# Design review: a minibinder for bovine Bcl-2-like protein 2

An arginine on a loop marked one rim of the binding site on Bcl-2-like protein 2 from Bos taurus, where it faced a cluster of acidic side chains on a 94-residue helical minibinder. All structures and changes in binding described here were computed, and none was measured in the lab.

Target sequence: ATPASAPDTRALVADFVGYKLRQKGYVCGAGPGEGPAADPLHQAMRAAGDEFETRFRRTFSDLAAQLHVTPGSAQQRFTQVSDELFQGGPNWGRLVAFFVFGAALCAESVNKEMEPLVGQVQEWMVAYLETRLADWIHSSGGWAEFTALYGDGALEEARRLREGNWASVRTVLTGAVALGALVTVGAFFASK

Starting binder: MEELAAIFLHFMNFVNTGDQDELAYVVKAMEKYLRKVRRSRKGTRRQRRRLIRLLRRALRILRRAKREGRRLTERELDEMEDLFEEMLRIVSAM

Backbone model:
């Protein structure tokens, strides 16, 4: 079990961004995001982010490019998109979107040879998480709850239920066939 | 641009999770954005007319799925991808 000390938000952000930059071939060698994640929270966020991007990878890549970030505009664009993303309130899915968006800005910064922005975007992500989102994260069970909802077992079970030949969510719930799976699926969707 | 980007992120979240509350939020956010575009003087008139048509078509797809309480079909997903790509391109040029 992870110690009760606050998870290192900076380490989480660095791991996720590093992981995504390596996926795109922008980083190699030793460093954040390399290899399997030792921290289950880091692995859960990587998995959630990969799932988030499954369907619209090309359009999402185009989104980062279409924002036309410059060193002078990047912070405002990041903050404004983030504020719009959470205007209706936070949930874990929106938090995953926030991480994926931040990583996409970092990738675009590398692509445009503005590498110093990578560190700056990460700092903006950390600041946003620790100021605007901290109370919600705490009241929602903290990163431990995220790890439970998005850990490999939980995501695999949710994917299995979505891909199964089931008539409706209502039918599955009334059937109560896999109690652990129903609890996991319910918590997964309800925490949104 | 930031509004449309956020709408797209919410849409991706809905596609990934199937969360009907997220779909309802996307519909409301897109309706609000459509009203803003209709009142705007940004870009050319041709750009604004095209954007309005794309938003209305996207809303038809999303409203139908919302009424039926369902995820999008593969055909609807392909169409939504094309719509978002074009909307983002137009707004970027404005």
């Amino acid at each position: 079990a992870t110690p009760a000390s606050a998870p290192d938000t900076r380490a989480l952000v660095a791991d996720f961004v590093g992981y995504k930059l390596r996926q795109k071939g922008y980083v190699c060698g030793a460093g954040p995001g390399e290899g399997p994640a030792a921290d289950p929270l880091h692995q859960a966020m990587r998995a959630a982010g990969d799932e988030f991007e499954t369907r619209f990878r090309r359009t999402f890549s185009d989104l980062a490019a279409q924002l036309h970030v410059t060193p002078g505009s990047a912070q405002q664009r990041f903050t404004q998109v983030s504020d719009e993303l959470f205007q209706g309130g936070p949930n874990w899915g929106r938090l995953v979107a926030f991480f994926v968006f931040g990583a996409a800005l970092c990738a675009e910064s590398v692509n445009k040879e503005m590498e110093p922005l990578v560190g700056q975007v990460q700092e903006w992500m950390v600041a946003y998480l620790e100021t605007r989102l901290a109370d919600w994260i705490h009241s929602s069970g903290g990163w431990a709850e995220f790890t439970a909802l998005y850990g490999d077992g939980a995501l695999e079970e949710a994917r299995r239920l979505r891909e199964g030949n089931w008539a409706s969510v209502r039918t599955v719930l009334t059937g109560a066939v896999a109690l652990g799976a129903l609890v996991t699926v319910g918590a997964f969707f309800a925490s949104k | 641009m930031e509004e449309l980007a956020a709408i797209f992120l919410h849409f991706m979240n809905f596609v990934n999770t199937g969360d009907q509350d997220e779909l309802a939020y996307v519909v409301k956010a897109m309706e609000k954005y459509l009203r803003k575009v209709r009142r705007s003087r940004k870009g050319t008139r041709r750009q604004r007319r095209r954007l309005i048509r794309l938003l209305r078509r996207a809303l038809r797809i999303l409203r139908r799925a919302k009424r039926e309480g369902r995820r999008l079909t593969e055909r609807e997903l392909d169409e939504m991808e094309d719509l978002f790509e074009e909307m983002l391109r137009i707004v970027s040029a404005m």

That arginine, target R55, formed salt bridges with E74, D78 and E81 on binder helix 4. Binder helix 1 lay in the adjacent groove, setting A5, F8, L9 and M12 against a hydrophobic lining that included target F52, F56, F60, L63 and F101. Elsewhere on the rim, binder E2 paired with target R77, and binder E22 with target R94.

## The R55 loop and the groove

With K32R in helix 2 and L77E in helix 4 applied to the binder, predicted binding stayed about flat. Binder L77 had rested on target F56, whereas E77 formed a salt bridge with target R55. Binder E74 and D78 lost their own bridges to that arginine, suggesting an exchange of partners with little net gain. Binder R32 found no steady contact, and the starting design was retained.

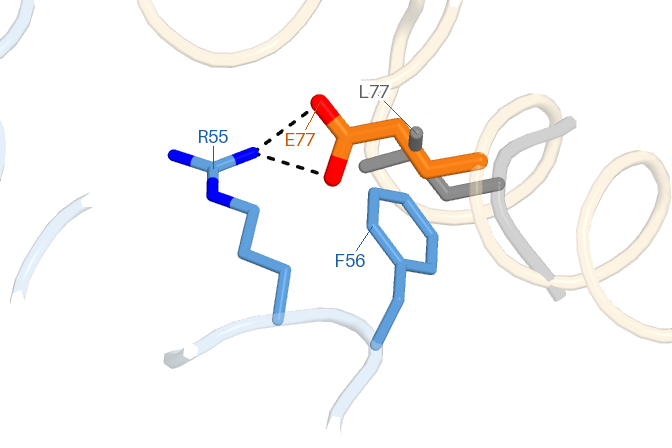
L77E beside target R55 and F56, with the old side chain in gray, the new one in orange and target residues in blue. Each close-up shows one of several predicted models, with close polar atoms joined by dashes; the text goes by what most predictions agree on, which may be fewer bonds.

Under A5F, N16Q and L77E, modelled binding improved, and this variant became the best design so far. On helix 1, A5 had reached only target L63, while F5 also met F60, A64, L67, V81 and F101. Binder Q16 added a hydrogen bond to target E51, and binder E77 again paired with target R55. Filling a hydrophobic pocket was a plausible source of the gain, although no mutation was tested alone.

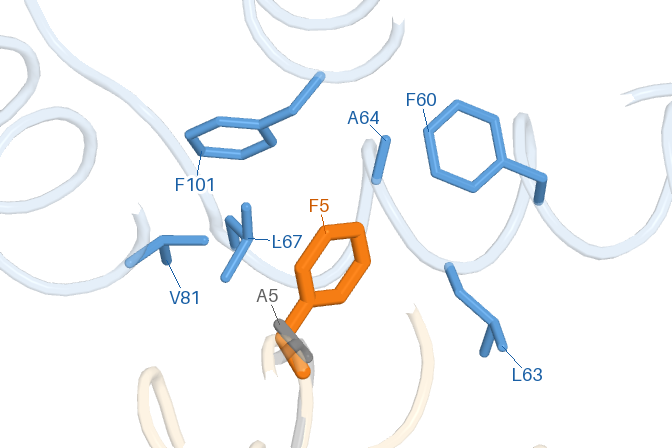
A5F among target F60, L63, A64, L67, V81 and F101.

## The rim at target R77 and R94

E2W in helix 1 and R71Q in a binder loop weakened predicted binding. The tryptophan reached hydrophobic target residues, including L67, V69 and L105, but gave up the salt bridge to target R77. Binder Q71 removed a positive charge from the vicinity of target R162. The lost ion pair may have outweighed both apparent benefits, and neither mutation was kept.

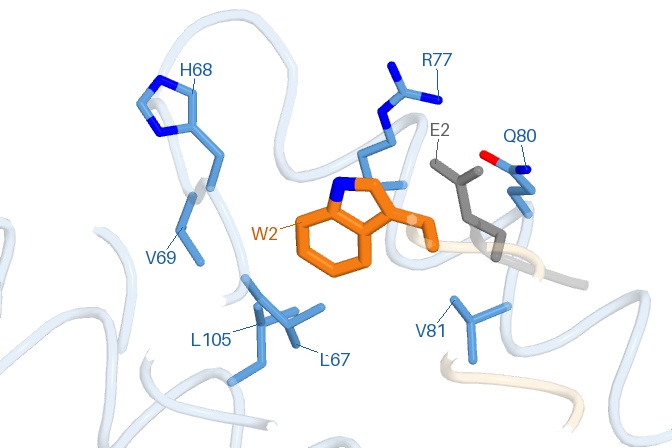
E2W with target L67, V69, R77, Q80, V81 and L105.

According to the prediction, F5R, D19L and E22W likely diminished binding by a large margin. The variant could not be placed reliably on the target, so its contacts were unknown, and it was dropped. Putting a charge where binder F5 had occupied a hydrophobic pocket was a likely liability, as was removing the acid that paired with target R94. Binder D19, in a loop, had made no steady contact.

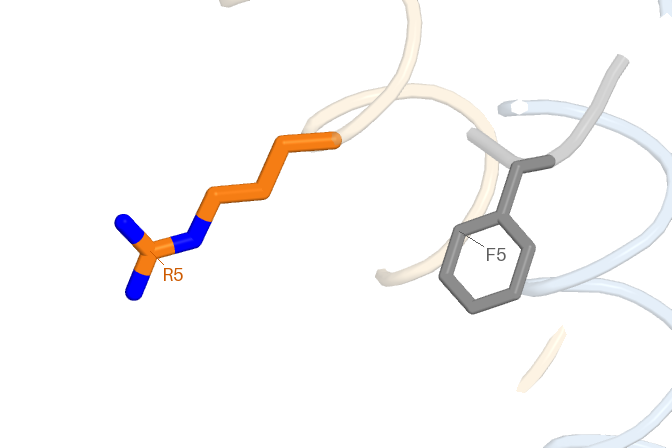
F5R, with the old binder laid onto the new pose and no target residue near enough to be drawn.

The binder was next altered by E2V and E22K, and its modelled grip loosened. Binder V2 lay against target Q80, V81 and E84 but could not pair with target R77. On helix 2, K22 lost the bridge to target R94 and found no other partner. Both mutations took an acid away from an arginine, which probably explained the decline, and both were discarded.

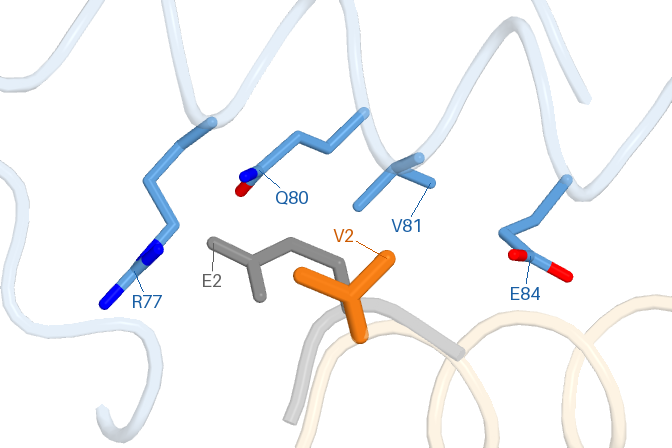
E2V beside target R77, Q80, V81 and E84.

## Helix 4 along target T59 and L63

For the K32R and E85S variant, computed binding strength grew slightly, making it the best design so far. Binder E85 had hydrogen-bonded to target T59 but also sat near the negative charge of target D62. The serine only grazed target T59 and L63, so relief of repulsion may have repaid the lost bond. Binder R32, like the lysine before it, made only glancing contact with target Q87.

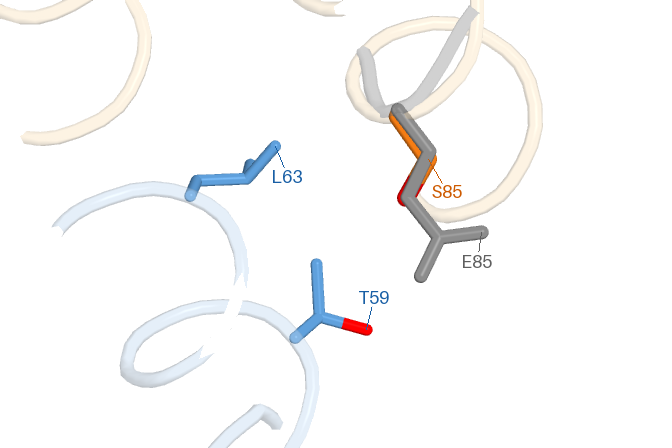
E85S next to target T59 and L63.

When A29R and L88F were applied, expected binding stayed roughly level. On helix 2, where A29 had made no steady contact, R29 formed a salt bridge and a backbone hydrogen bond with target E84. Binder F88 leaned on target L63 just as the leucine had. The contacts did not explain why the new polar bonds brought no gain, and the pair was not carried forward.

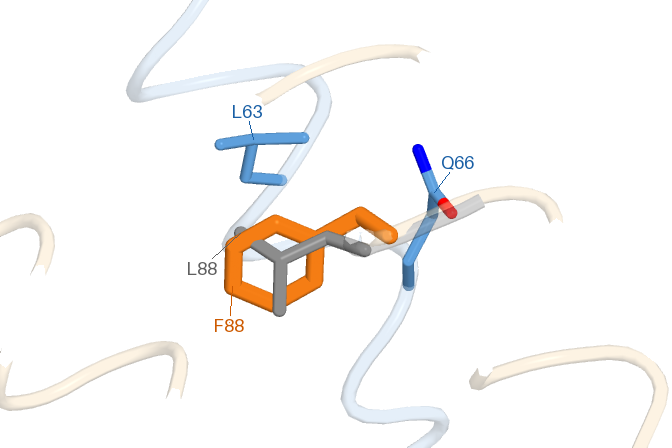
L88F with target L63 and Q66.

## Helix 1 along the groove

Predicted binding under M1Y, H10W and E74Y was greatly impaired, and the variant was rejected. At the binder's N-terminus, Y1 hydrogen-bonded to the backbone of target L63. Binder W10 kept the histidine's contacts with target L85 and R94, and binder Y74 spread over target R55, G186 and F189. Binder E2 and E3 lost some packing, perhaps as the bulky rings shifted the helix, but the contacts offered no clear cause for so large a drop.

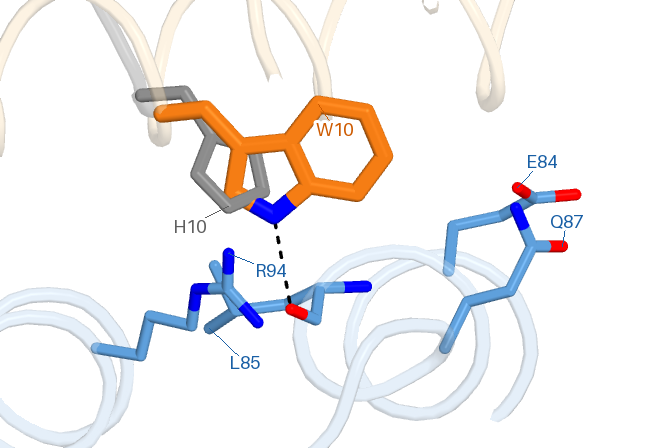
H10W near target E84, L85, Q87 and R94.

F5V and N13L, both in helix 1, left modelled binding about as it was and were not adopted. Binder V5 retained target L63, L67, V81 and F101 but no longer reached F60 or A64. Binder L13 added target F52, R94 and F189 to the asparagine's contact with G93. Either valine was enough for the pocket, or the leucine made up for it.

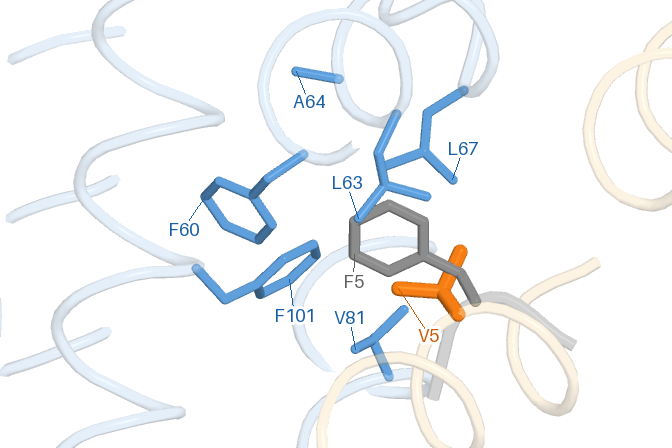
F5V among target F60, L63, A64, L67, V81 and F101.

By the model's account, M12Y and N13E likely diminished binding severely. No dependable bound arrangement emerged, and the variant was set aside. Binder M12 had nestled among target F52, F56 and F60, where a rigid ring with a hydroxyl might fit less well than flexible methionine. Binder N13 had lain against target G93, where a charge might be costly to bury. Either mutation could have been responsible.

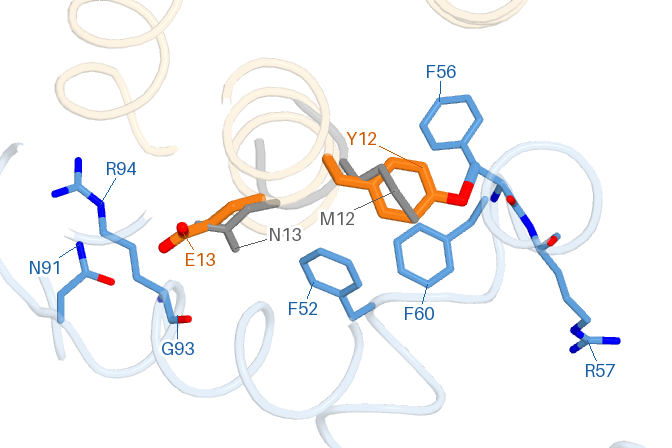
M12Y and N13E with target F52, F56, F60, N91, G93 and R94.

F5I and Y25R were then introduced, and the binder's predicted grip loosened sharply, so neither was kept. Binder I5 touched the same target residues as the tolerated valine, although binder F8 lost target F60. On helix 2, Y25 had rested on target G88, whereas R25 brought its positive charge up against target R94. That repulsion seemed the likelier cause, though a poor isoleucine fit could not be excluded.

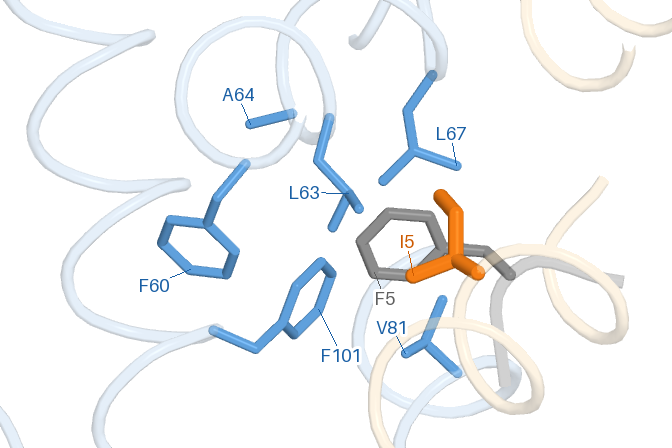
F5I surrounded by target F60, L63, A64, L67, V81 and F101.

For the Q16K and E22M variant, computed binding strength shrank, and the best design so far stood. Binder K16 turned a packing contact with target E51 into a salt bridge and added hydrogen bonds to target A48 and T174. Binder M22, however, only brushed target N91 and R94. As in earlier variants, removing the acid at binder position 22 accompanied a decline, here despite new bonds elsewhere.

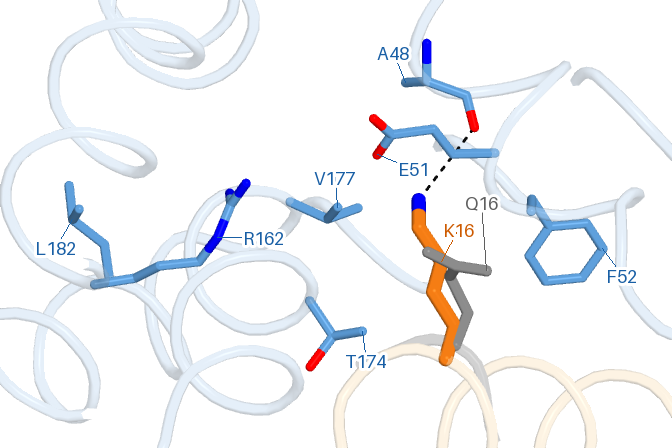
Q16K with target A48, E51, F52, T174 and V177.

## The edge from target E84 to R94

With H10L and A29R applied, predicted binding went up, and this variant became the best design so far. Binder L10 gave up a hydrogen bond to the backbone of target L85 but still lay against L85 and R94. Binder R29 again engaged target E84 and now also hydrogen-bonded to Q87, while binder Y25 bonded to the backbone of target G88. Since A29R had brought no gain alongside L88F, leucine's match to a nonpolar patch may have mattered, alone or together with the arginine.

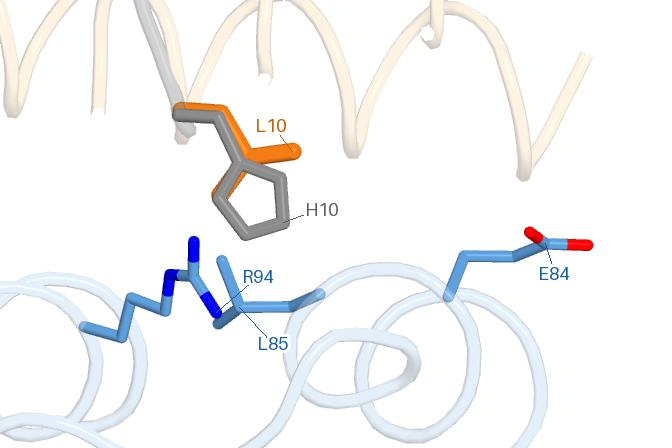
H10L beside target E84, L85 and R94.

Modelled binding under E3N and Y25H was essentially preserved. Binder N3 removed a negative charge from beside target E84. Binder H25 hydrogen-bonded to the backbone of target Q87 in place of G88 and lost the tyrosine's packing against G88 and R94. Small gains and losses may have cancelled, and the mutations were not retained.

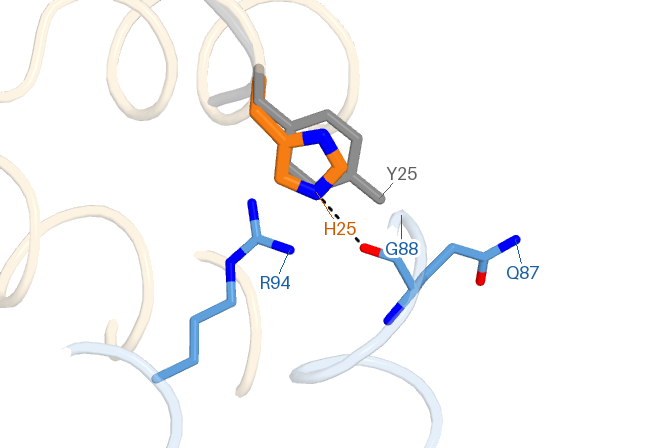
Y25H near target Q87, G88 and R94.

L10F and D78E in the binder weakened expected binding and were dropped. Binder F10 met target L85 and R94, as the leucine had, so the larger ring found no new partner. On helix 4, E78 did not keep the aspartate's salt bridge to target R55, and binder E81 lost its bridge too. Crowding at position 10 and a disturbed acidic cluster were both possible causes.

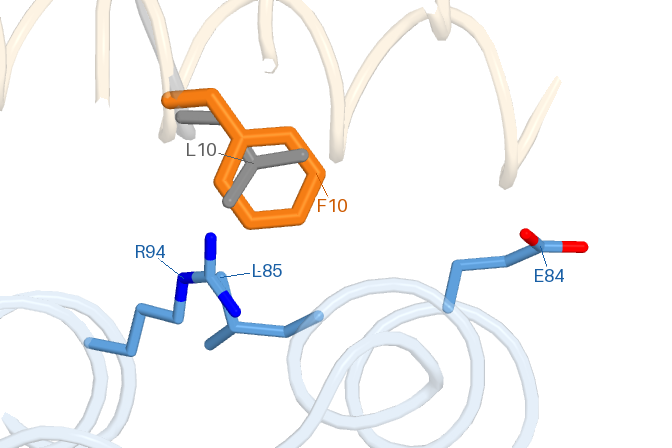
L10F beside target E84, L85 and R94.

## The aromatic wall at target F56 and F60

From the prediction, F5V and Q16V likely had little effect on binding, and the best design so far was unchanged. Binder V5 again lost target F60 and A64 while holding L63, L67 and F101. Binder V16 touched target E51 and F52, as the glutamine had. This second level result with valine suggested that the pocket did not require an aromatic ring.

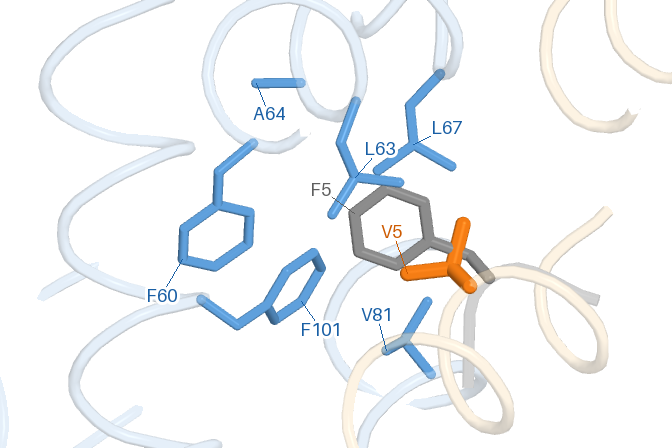
F5V with target F60, L63, A64, L67, V81 and F101.

The binder was altered by F8Y and V15W in helix 1, and its computed grip loosened slightly. Binder Y8 kept target F60 and L63, while binder W15 extended from target F56 to R55, which lost its salt bridge with binder E77. A hydroxyl in nonpolar surroundings or an indole intruding on the arginine could have accounted for the small cost. Neither mutation was kept.

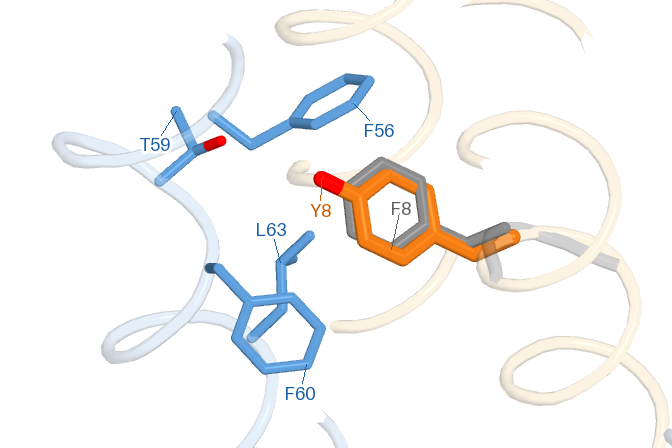
F8Y near target F56, T59, F60 and L63.

## The whole interface

The best design overall was the variant that added H10L and A29R, on top of A5F, N16Q, K32R, L77E and E85S. Its predicted binding was far better than that of the starting design, and its interface was modelled with confidence.

Final binder: MEELFAIFLLFMNFVQTGDQDELAYVVKRMERYLRKVRRSRKGTRRQRRRLIRLLRRALRILRRAKREGRRLTEREEDEMEDLFSEMLRIVSAM

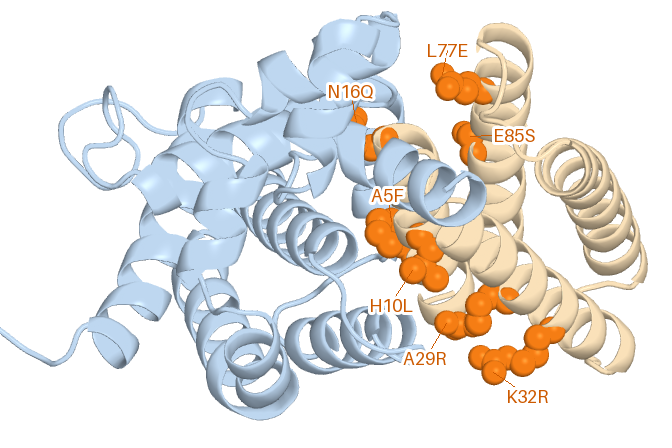
The final complex, with the target in pale blue, the binder in pale orange and side chains that differ from the start as orange spheres.

The predictions favored a hydrophobic face on binder helix 1, with F5, F8, L9 and M12 in the groove, F11 and V15 against target F56, and L10 against target L85. Position 5 suited phenylalanine and tolerated valine, while position 16 accepted glutamine or valine.

Around that face, they favored complementary charges: binder E2 for target R77, binder E22 for target R94, binder E77, D78 and E81 for target R55, and binder R29 for target E84. A neutral serine suited binder position 85, where glutamate had sat near target D62. Every variant that replaced binder E2 or E22 was predicted to bind less well, even when it gained other contacts.

Because mutations always came in combination, the individual warnings remained inferences. The predictions favored designs that kept both of those glutamates and avoided a charge at binder position 5 or 13, an arginine at 25 beside target R94, tyrosine at 12, and a large aromatic ring at 10.